Student: The target is the CRISPR-associated endoribonuclease Cas6 from Streptococcus thermophilus: MKKLVFTFKRIDHPAQDLAVKFHGFLMEQLDSDYVDYLHQQQTNPYATKVIQGKENTQWVVHLLTDDHEDKVFMTLLQIKEVSLNDLPKLSVEKVEIQELGADKLLEIFNSEENQTYFSIIFETPTGFKSQGSYVIFPSMRLIFQSLMQKYGRLVENQPEIEEDTLDYLSEHSTITNYRLETSYFRVHRQRIPAFRGKLTFKVQGAKTLKAYVKMLLTFGEYSGLGMKTSLGMGGIKLEERKD

The starting design is a 70-residue minibinder: SDEGKEDKIRIFAESGPGTKFQDEIQYALRELRRRVKPPEGFEIEVIKVSLYVKPNGRDVDVFWRIRRKR

Folding the sequences together gives this model.
Amino acid sequence: MKKLVFTFKRIDHPAQDLAVKFHGFLMEQLDSDYVDYLHQQQTNPYATKVIQGKENTQWVVHLLTDDHEDKVFMTLLQIKEVSLNDLPKLSVEKVEIQELGADKLLEIFNSEENQTYFSIIFETPTGFKSQGSYVIFPSMRLIFQSLMQKYGRLVENQPEIEEDTLDYLSEHSTITNYRLETSYFRVHRQRIPAFRGKLTFKVQGAKTLKAYVKMLLTFGEYSGLGMKTSLGMGGIKLEERKD
Amino acid sequence: SDEGKEDKIRIFAESGPGTKFQDEIQYALRELRRRVKPPEGFEIEVIKVSLYVKPNGRDVDVFWRIRRKR
């Protein structure tokens, strides 16, 4: 997996509107045949987000698979200016590029680390869709279900999640602290109900279970969590903890 | 250990209007490979690359380590 971070001087515009504009720009840079390929995927092989800082704006692109000779990656490496609708040309001030291999995820999974507490920062509006309804209150089950499904489809080519494992993770994981607020993600005249903030949970069980949770969350920093991660929803960060 | 400590090198890549980030990155990686010779059975692993815009080029920070070949 690859992460690209494009840094601009702060753009005085809402992050969620910028995320949709940047996604449209990205699609315009790609060949139409490749865009058609992307639309055929059950799970998008990329995730994006926009992070507004005090002095800068960051467009983050996560490439989740190595399919199609990294065509998206090579396209992104050509970008030094961005033209967004109704905005002046934006010059890239900084590009950061890093890679996370599948071997690194396996190292985390096989680690003897015994991390018990995990903190998730929901950096962008995050939401789930369950039984045809939007869910704006995260549960451990919804979090693990989303990560397991994305990981299975993108990394293991396994469309089905192991329900007994999901049940076990959910039963052995307890939310211990949260600071969450309601949010919305606006796309194409629709306001999608969401949440943002921070959540801490505790995992009780074997070291192998805790290592699996750490692997899933590390993957989740790339894949995002919940719905519309390709458009800017569900951007998460795993907070560093000192035990 | 199969992995060395993380280190950083900064390489200035001159660039003009038509120069792409991939060209600046490849220049910096060639310079890294010229300056650092891994022991037999080891290779350079590139962890992260950061490009900073400057008036006449890019400062390219390459974060790297030595690791045992796979």

How does it sit?

Tutor: Every structure and outcome here comes from computed models, not measurements. The binder's second strand and following loop pair backbone to backbone with target Glu93, Val95 and Ile97. On its first helix, Phe21 nestles against target Leu77, Lys80, Val92 and Val95.

Student: What does Gln22Tyr/Ile47Leu in the binder do to binding?

Tutor: It greatly strengthens predicted binding, and becomes the running best. Gln22 touches only target Leu77, whereas tyrosine's ring also covers Phe73 and Met74. Strand position 47 only grazes the target either way, so hydrophobic burial at 22 is plausible, though neither swap is isolated.

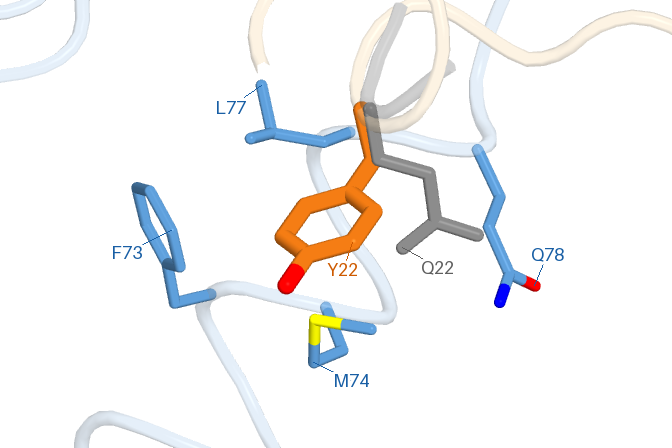
Gln22Tyr, old side chain gray and new orange, with target Phe73, Met74, Leu77 and Gln78 in blue. In every panel, a dashed line is a polar contact in that particular model; the discussion ignores those that don't recur across predictions.

Student: What is the expected affinity change for Tyr52Asn?

Tutor: A decrease. On the second strand, Tyr52 lies against target Lys94 and hydrogen-bonds to it. Asparagine seems too short to do either.

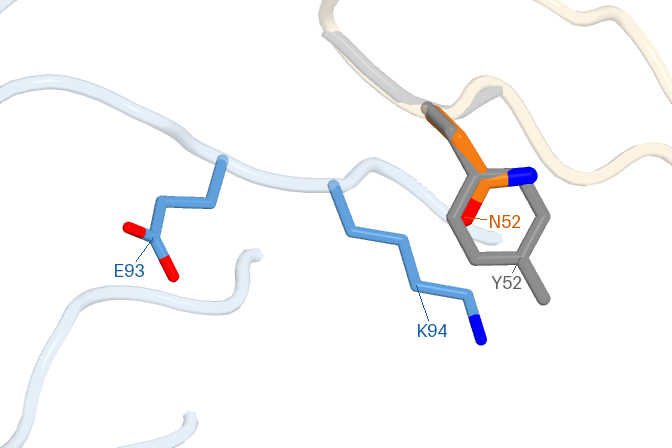
Tyr52Asn beside target Glu93 and Lys94.

Student: Is the Val49Leu mutant worse at binding than the running best?

Tutor: Yes, it is predicted to be far worse. The backbone bond to target Ile97 survives, but binder Tyr22 loses target Phe73, and binder Ile25 loses target Leu77. Perhaps beta-branched valine better supports the strand and the helix's placement.

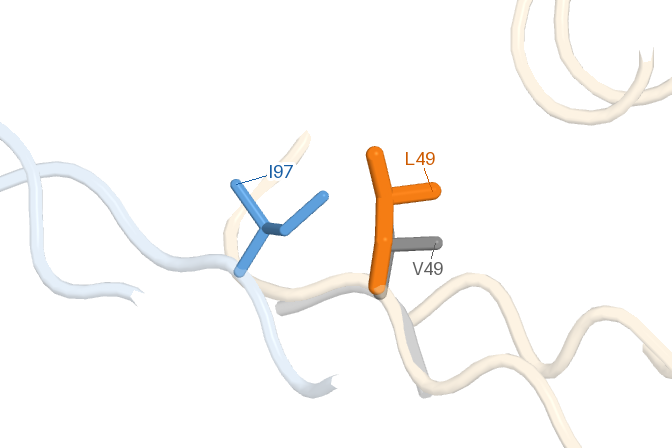
Val49Leu beside target Ile97.

Student: In what direction, if any, would Leu51Tyr move binding?

Tutor: Sharply downward, in the model. This strand residue gains packing against target Leu77, Val95 and Ile97, but the binder shifts, losing backbone bonds to target Lys80 and Leu77. The ring is probably too bulky.

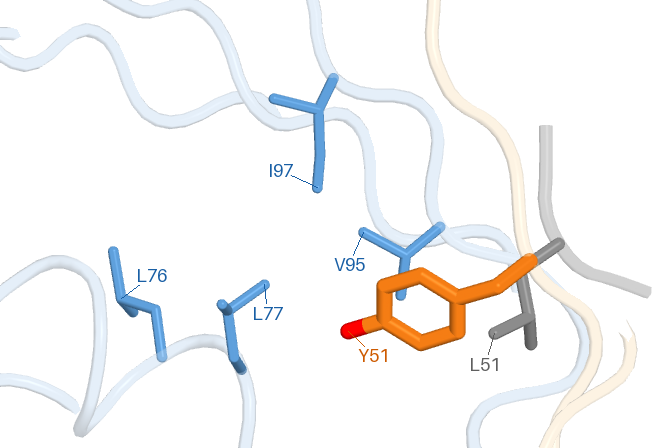
Leu51Tyr among target Leu76, Leu77, Val95 and Ile97.

Student: Would Arg58Asp be a gain or a loss?

Tutor: A slight predicted gain, and it is carried forward. Arg58, on the third strand, sits near the likewise positive target Lys80. Aspartate makes no lasting contact, suggesting the benefit is relief from repulsion.

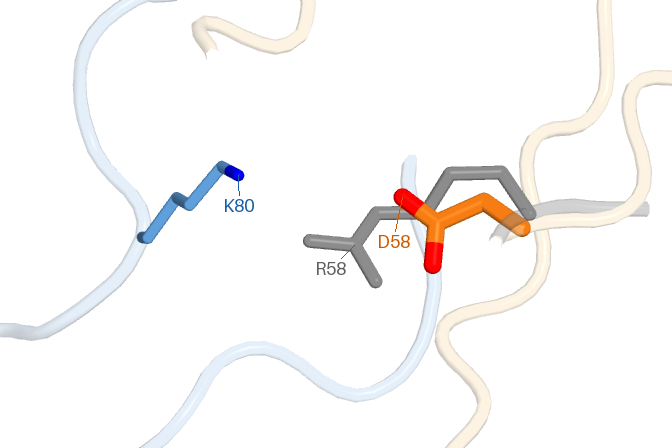
Arg58Asp near target Lys80.

Student: Would Ser50Ile/Leu51Ile be an affinity-maturing change?

Tutor: No, computed affinity stays flat. Ile50 rests on target Lys94 and Glu96, which serine only brushes, and Ile51 keeps the backbone pairing. Possibly offsetting that, binder Lys48 loses its salt bridge to target Glu96, and binder Tyr52 its hydrogen bond.

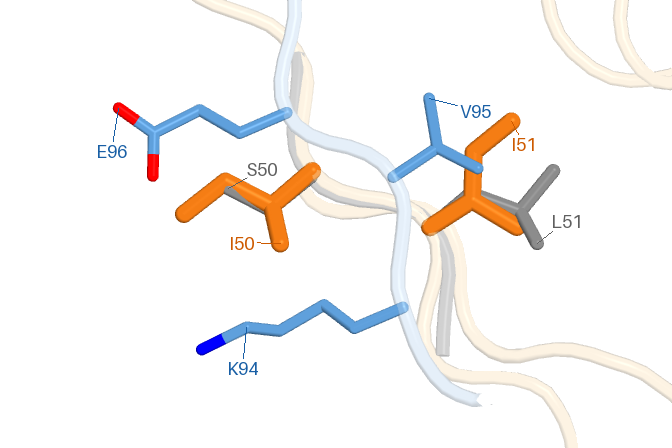
Ser50Ile/Leu51Ile opposite target Lys94, Val95 and Glu96.

Student: What does Thr19Tyr/Phe21Ile/Tyr22Asp do to binding?

Tutor: It weakens predicted binding. Loop position 19 loses its hydrogen bond with target Lys80, position 21 loses target Ile79 and Val92, and Asp22 retains only target Leu77. Removing both helix rings probably uncovers hydrophobic surface, though each swap's share is unknown.

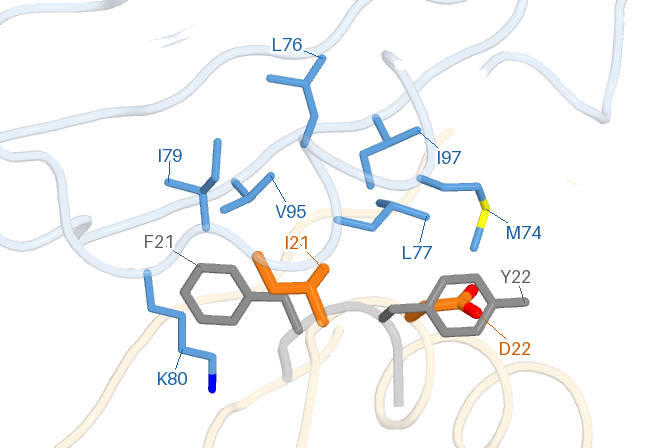
Phe21Ile/Tyr22Asp with target residues including Met74, Leu77, Ile79 and Val95.

Student: What affinity change is expected for Ile25Val/Asp58Ser?

Tutor: None to speak of. The shorter Val25 gives up the helix position's contact with target Leu77, while binder Leu51 picks up target Val95. Ser58, like aspartate, has neither a lasting contact nor a positive charge.

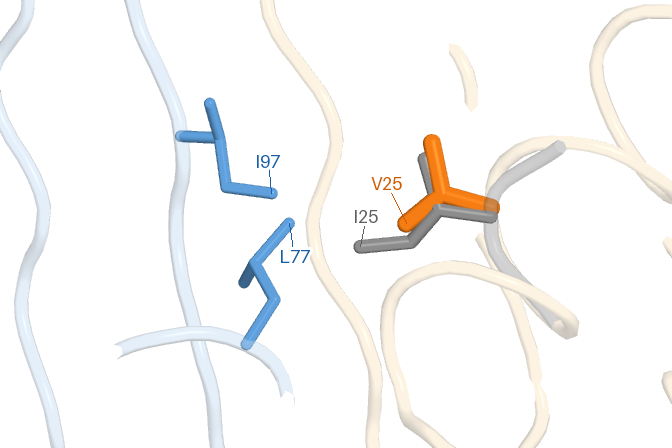
Ile25Val near target Leu77 and Ile97.

Student: Is Thr19Glu/Val49Arg/Tyr52Asp worse at binding than the running best?

Tutor: Yes, far worse by prediction. The original residues bond to target Lys80, Ile97 and Lys94, respectively. The mutant cannot be placed reliably, so its contacts offer no explanation.

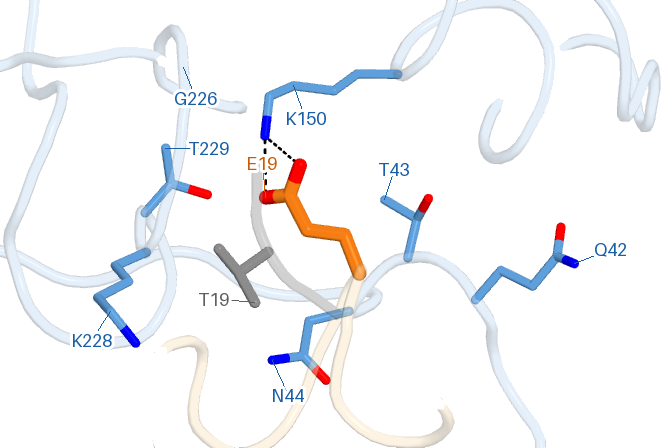
Thr19Glu, with the old binder overlaid on the new pose, near target Gln42, Lys150 and Lys228.

Student: Which way, if any, would Lys48Thr/Leu51Phe/Tyr52Glu move binding?

Tutor: Steeply downward, as modelled. Thr48 forfeits the salt bridge to target Glu96, and Glu52 loses target Lys94. Phe51 presses on target Val95 while binder Phe21 loses contacts. That echoes the earlier ring at 51, but any of these swaps could contribute.

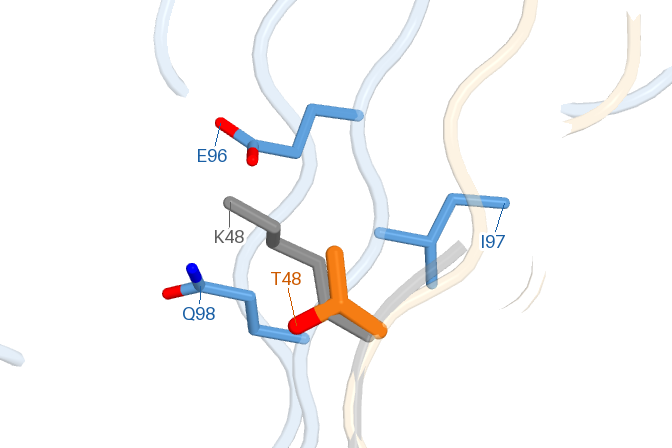
Lys48Thr opposite target Glu96, Ile97 and Gln98.

Student: Would Lys20Thr/Val49Ile/Ser50Ile be a gain or a loss?

Tutor: A small predicted gain, making this the running best. Loop residue Thr20 still touches target Gln78, and Ile49 preserves beta branching and backbone pairing. Ile50 again adds packing on target Lys94 and Glu96 as polar bonds to them disappear. Ser50Ile also appears in a neutral mutant, so it cannot simply take the credit.

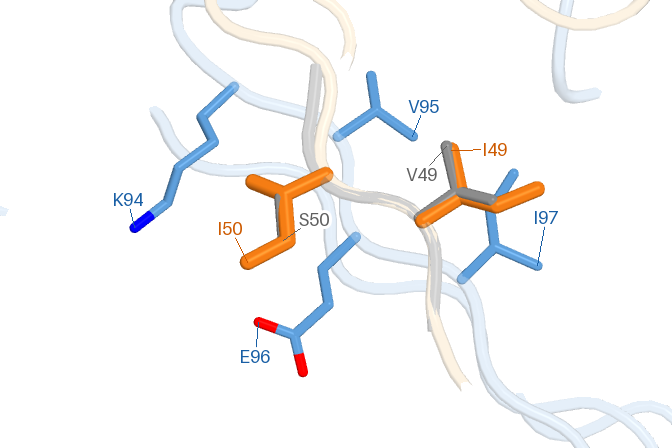
Val49Ile/Ser50Ile along target Lys94 through Ile97.

Student: Would Thr19Gln mature affinity?

Tutor: No, predicted affinity is level. The hydrogen bond with target Lys80 involves backbone, and persists with glutamine.

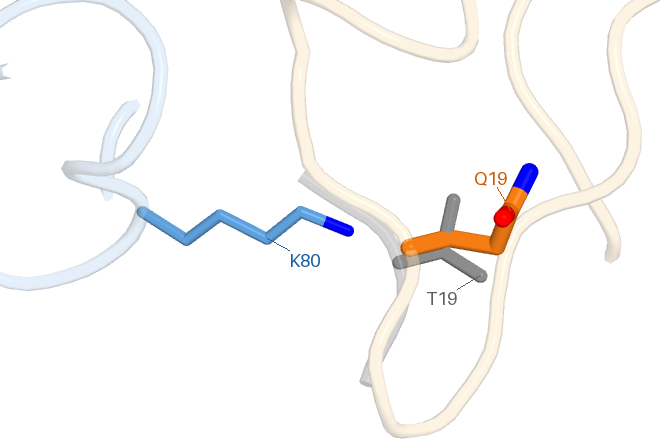
Thr19Gln beside target Lys80.

Student: What does Lys48Val do to binding?

Tutor: Nothing notable; modelled binding holds steady. Valine keeps target Glu96 but lets go of Gln98. Lysine's salt bridge is already absent in the running best, so its charge may be dispensable.

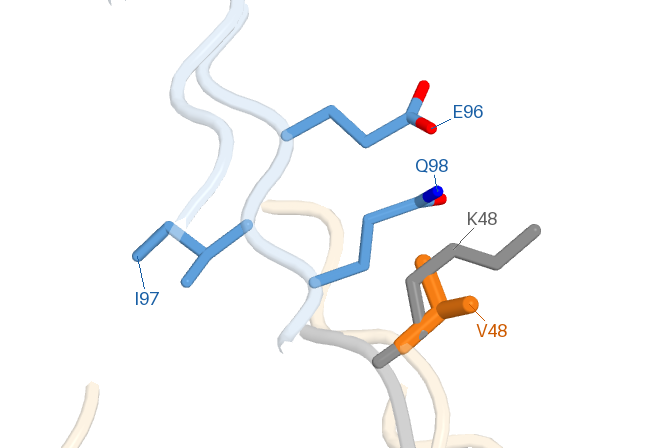
Lys48Val opposite target Glu96, Ile97 and Gln98.

Student: What is the expected affinity change for Tyr22Phe/Ile25Met/Leu51Asp?

Tutor: A decrease. Phe22 loses target Phe73 and the backbone bond to Leu77, and Met25 trades target Leu77 for Ile97. Asp51 stays paired with target Val95, though a charge in such nonpolar surroundings may be costly. These effects cannot be separated.

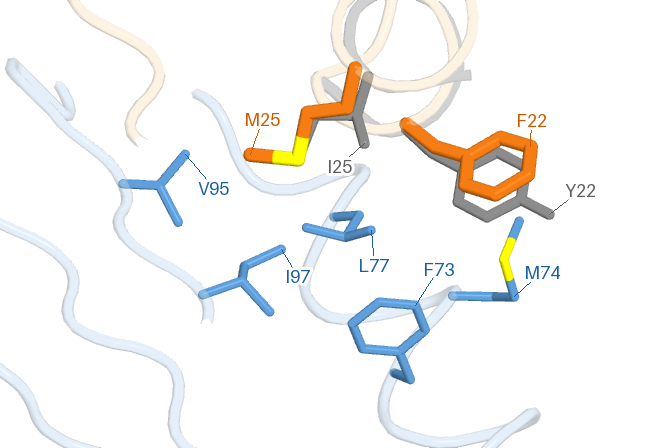
Tyr22Phe/Ile25Met with target Phe73, Met74, Leu77, Val95 and Ile97.

Student: Does Thr19Trp/Phe21Leu/Val53Asn bind worse than the running best?

Tutor: Yes, by prediction. Trp19 loses the bond with target Lys80, and Leu21 no longer reaches target Ile79 or Val92, while loop residue Asn53 retains valine's contacts with target Glu93. The losses at 19 and 21 are likelier causes, but neither is isolated.

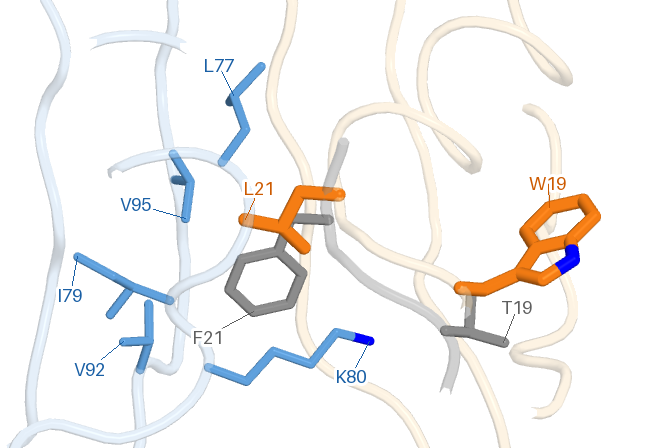
Thr19Trp/Phe21Leu with target Leu77, Ile79, Lys80, Val92 and Val95.

Student: In what direction, if any, would Thr19Asp move binding?

Tutor: Predicted binding stays put. The hydrogen bond with target Lys80 remains, and the added negative charge forms no salt bridge.

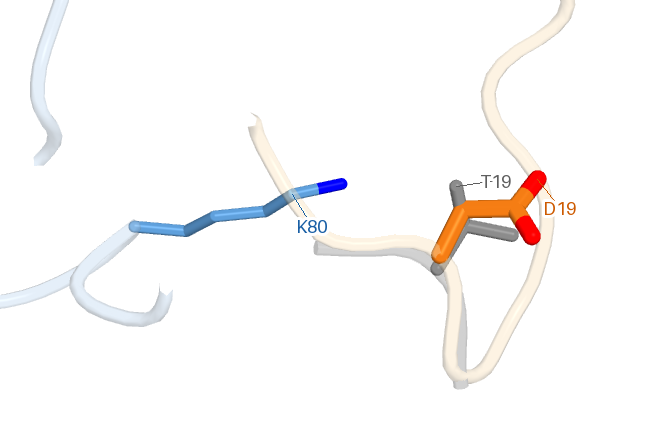
Thr19Asp beside target Lys80.

Student: Would Lys48Ser be a gain or a loss?

Tutor: A slight computed loss. Serine keeps target Gln98 but drops Glu96, the reverse of valine, suggesting that packing on Glu96 is modestly useful.

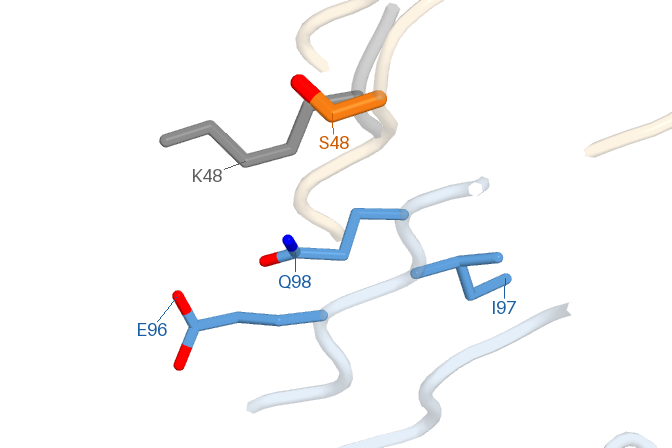
Lys48Ser opposite target Glu96, Ile97 and Gln98.

Student: Would Leu47Gln count as affinity-maturing?

Tutor: No, expected affinity stays flat. Both side chains merely skim target Gln98 and Glu99. This tolerance hints that tyrosine drives the Gln22Tyr/Ile47Leu gain.

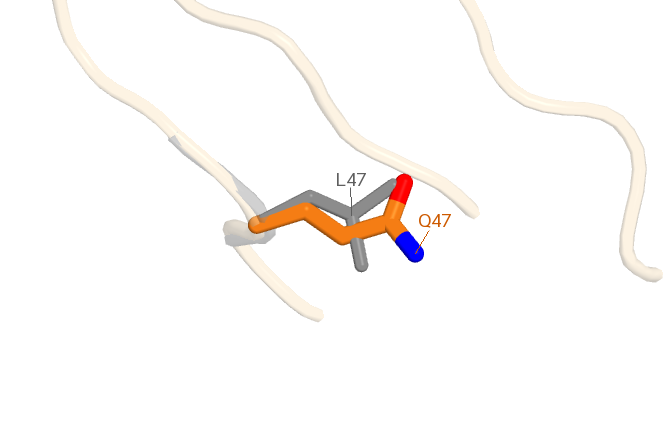
Leu47Gln, with no target residue close enough to draw.

Student: Which design is best overall?

Tutor: The one carrying Lys20Thr/Gln22Tyr/Ile47Leu/Val49Ile/Ser50Ile/Arg58Asp. It has a confidently modelled interface and is predicted to bind far better than the start: SDEGKEDKIRIFAESGPGTTFYDEIQYALRELRRRVKPPEGFEIEVLKIILYVKPNGDDVDVFWRIRRKR

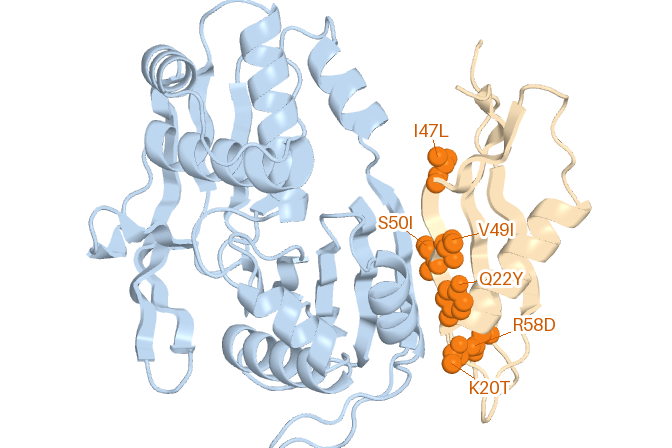
The final complex, target pale blue and binder pale orange, with side chains that differ from the start as orange spheres.

Student: So what does this target want from a binder?

Tutor: The predictions favor a strand paired along target Glu93 to Ile97, beside a helix covering the hydrophobic patch around target Leu77 with the rings of binder Phe21 and Tyr22. On the binder strand, they favor beta-branched valine or isoleucine at 49, leucine or isoleucine at 51, and tyrosine at 52 against target Lys94. Isoleucine fits at 50, and lysine or valine at 48.

Binder position 47 is tolerant, and 19 accepts threonine, glutamine or aspartate. The predictions argue against leucine at 49, a ring or charge at 51, smaller polar residues at 52, a positive charge at 58 near target Lys80, and removing the helix rings, although some of those warnings rest only on combined swaps.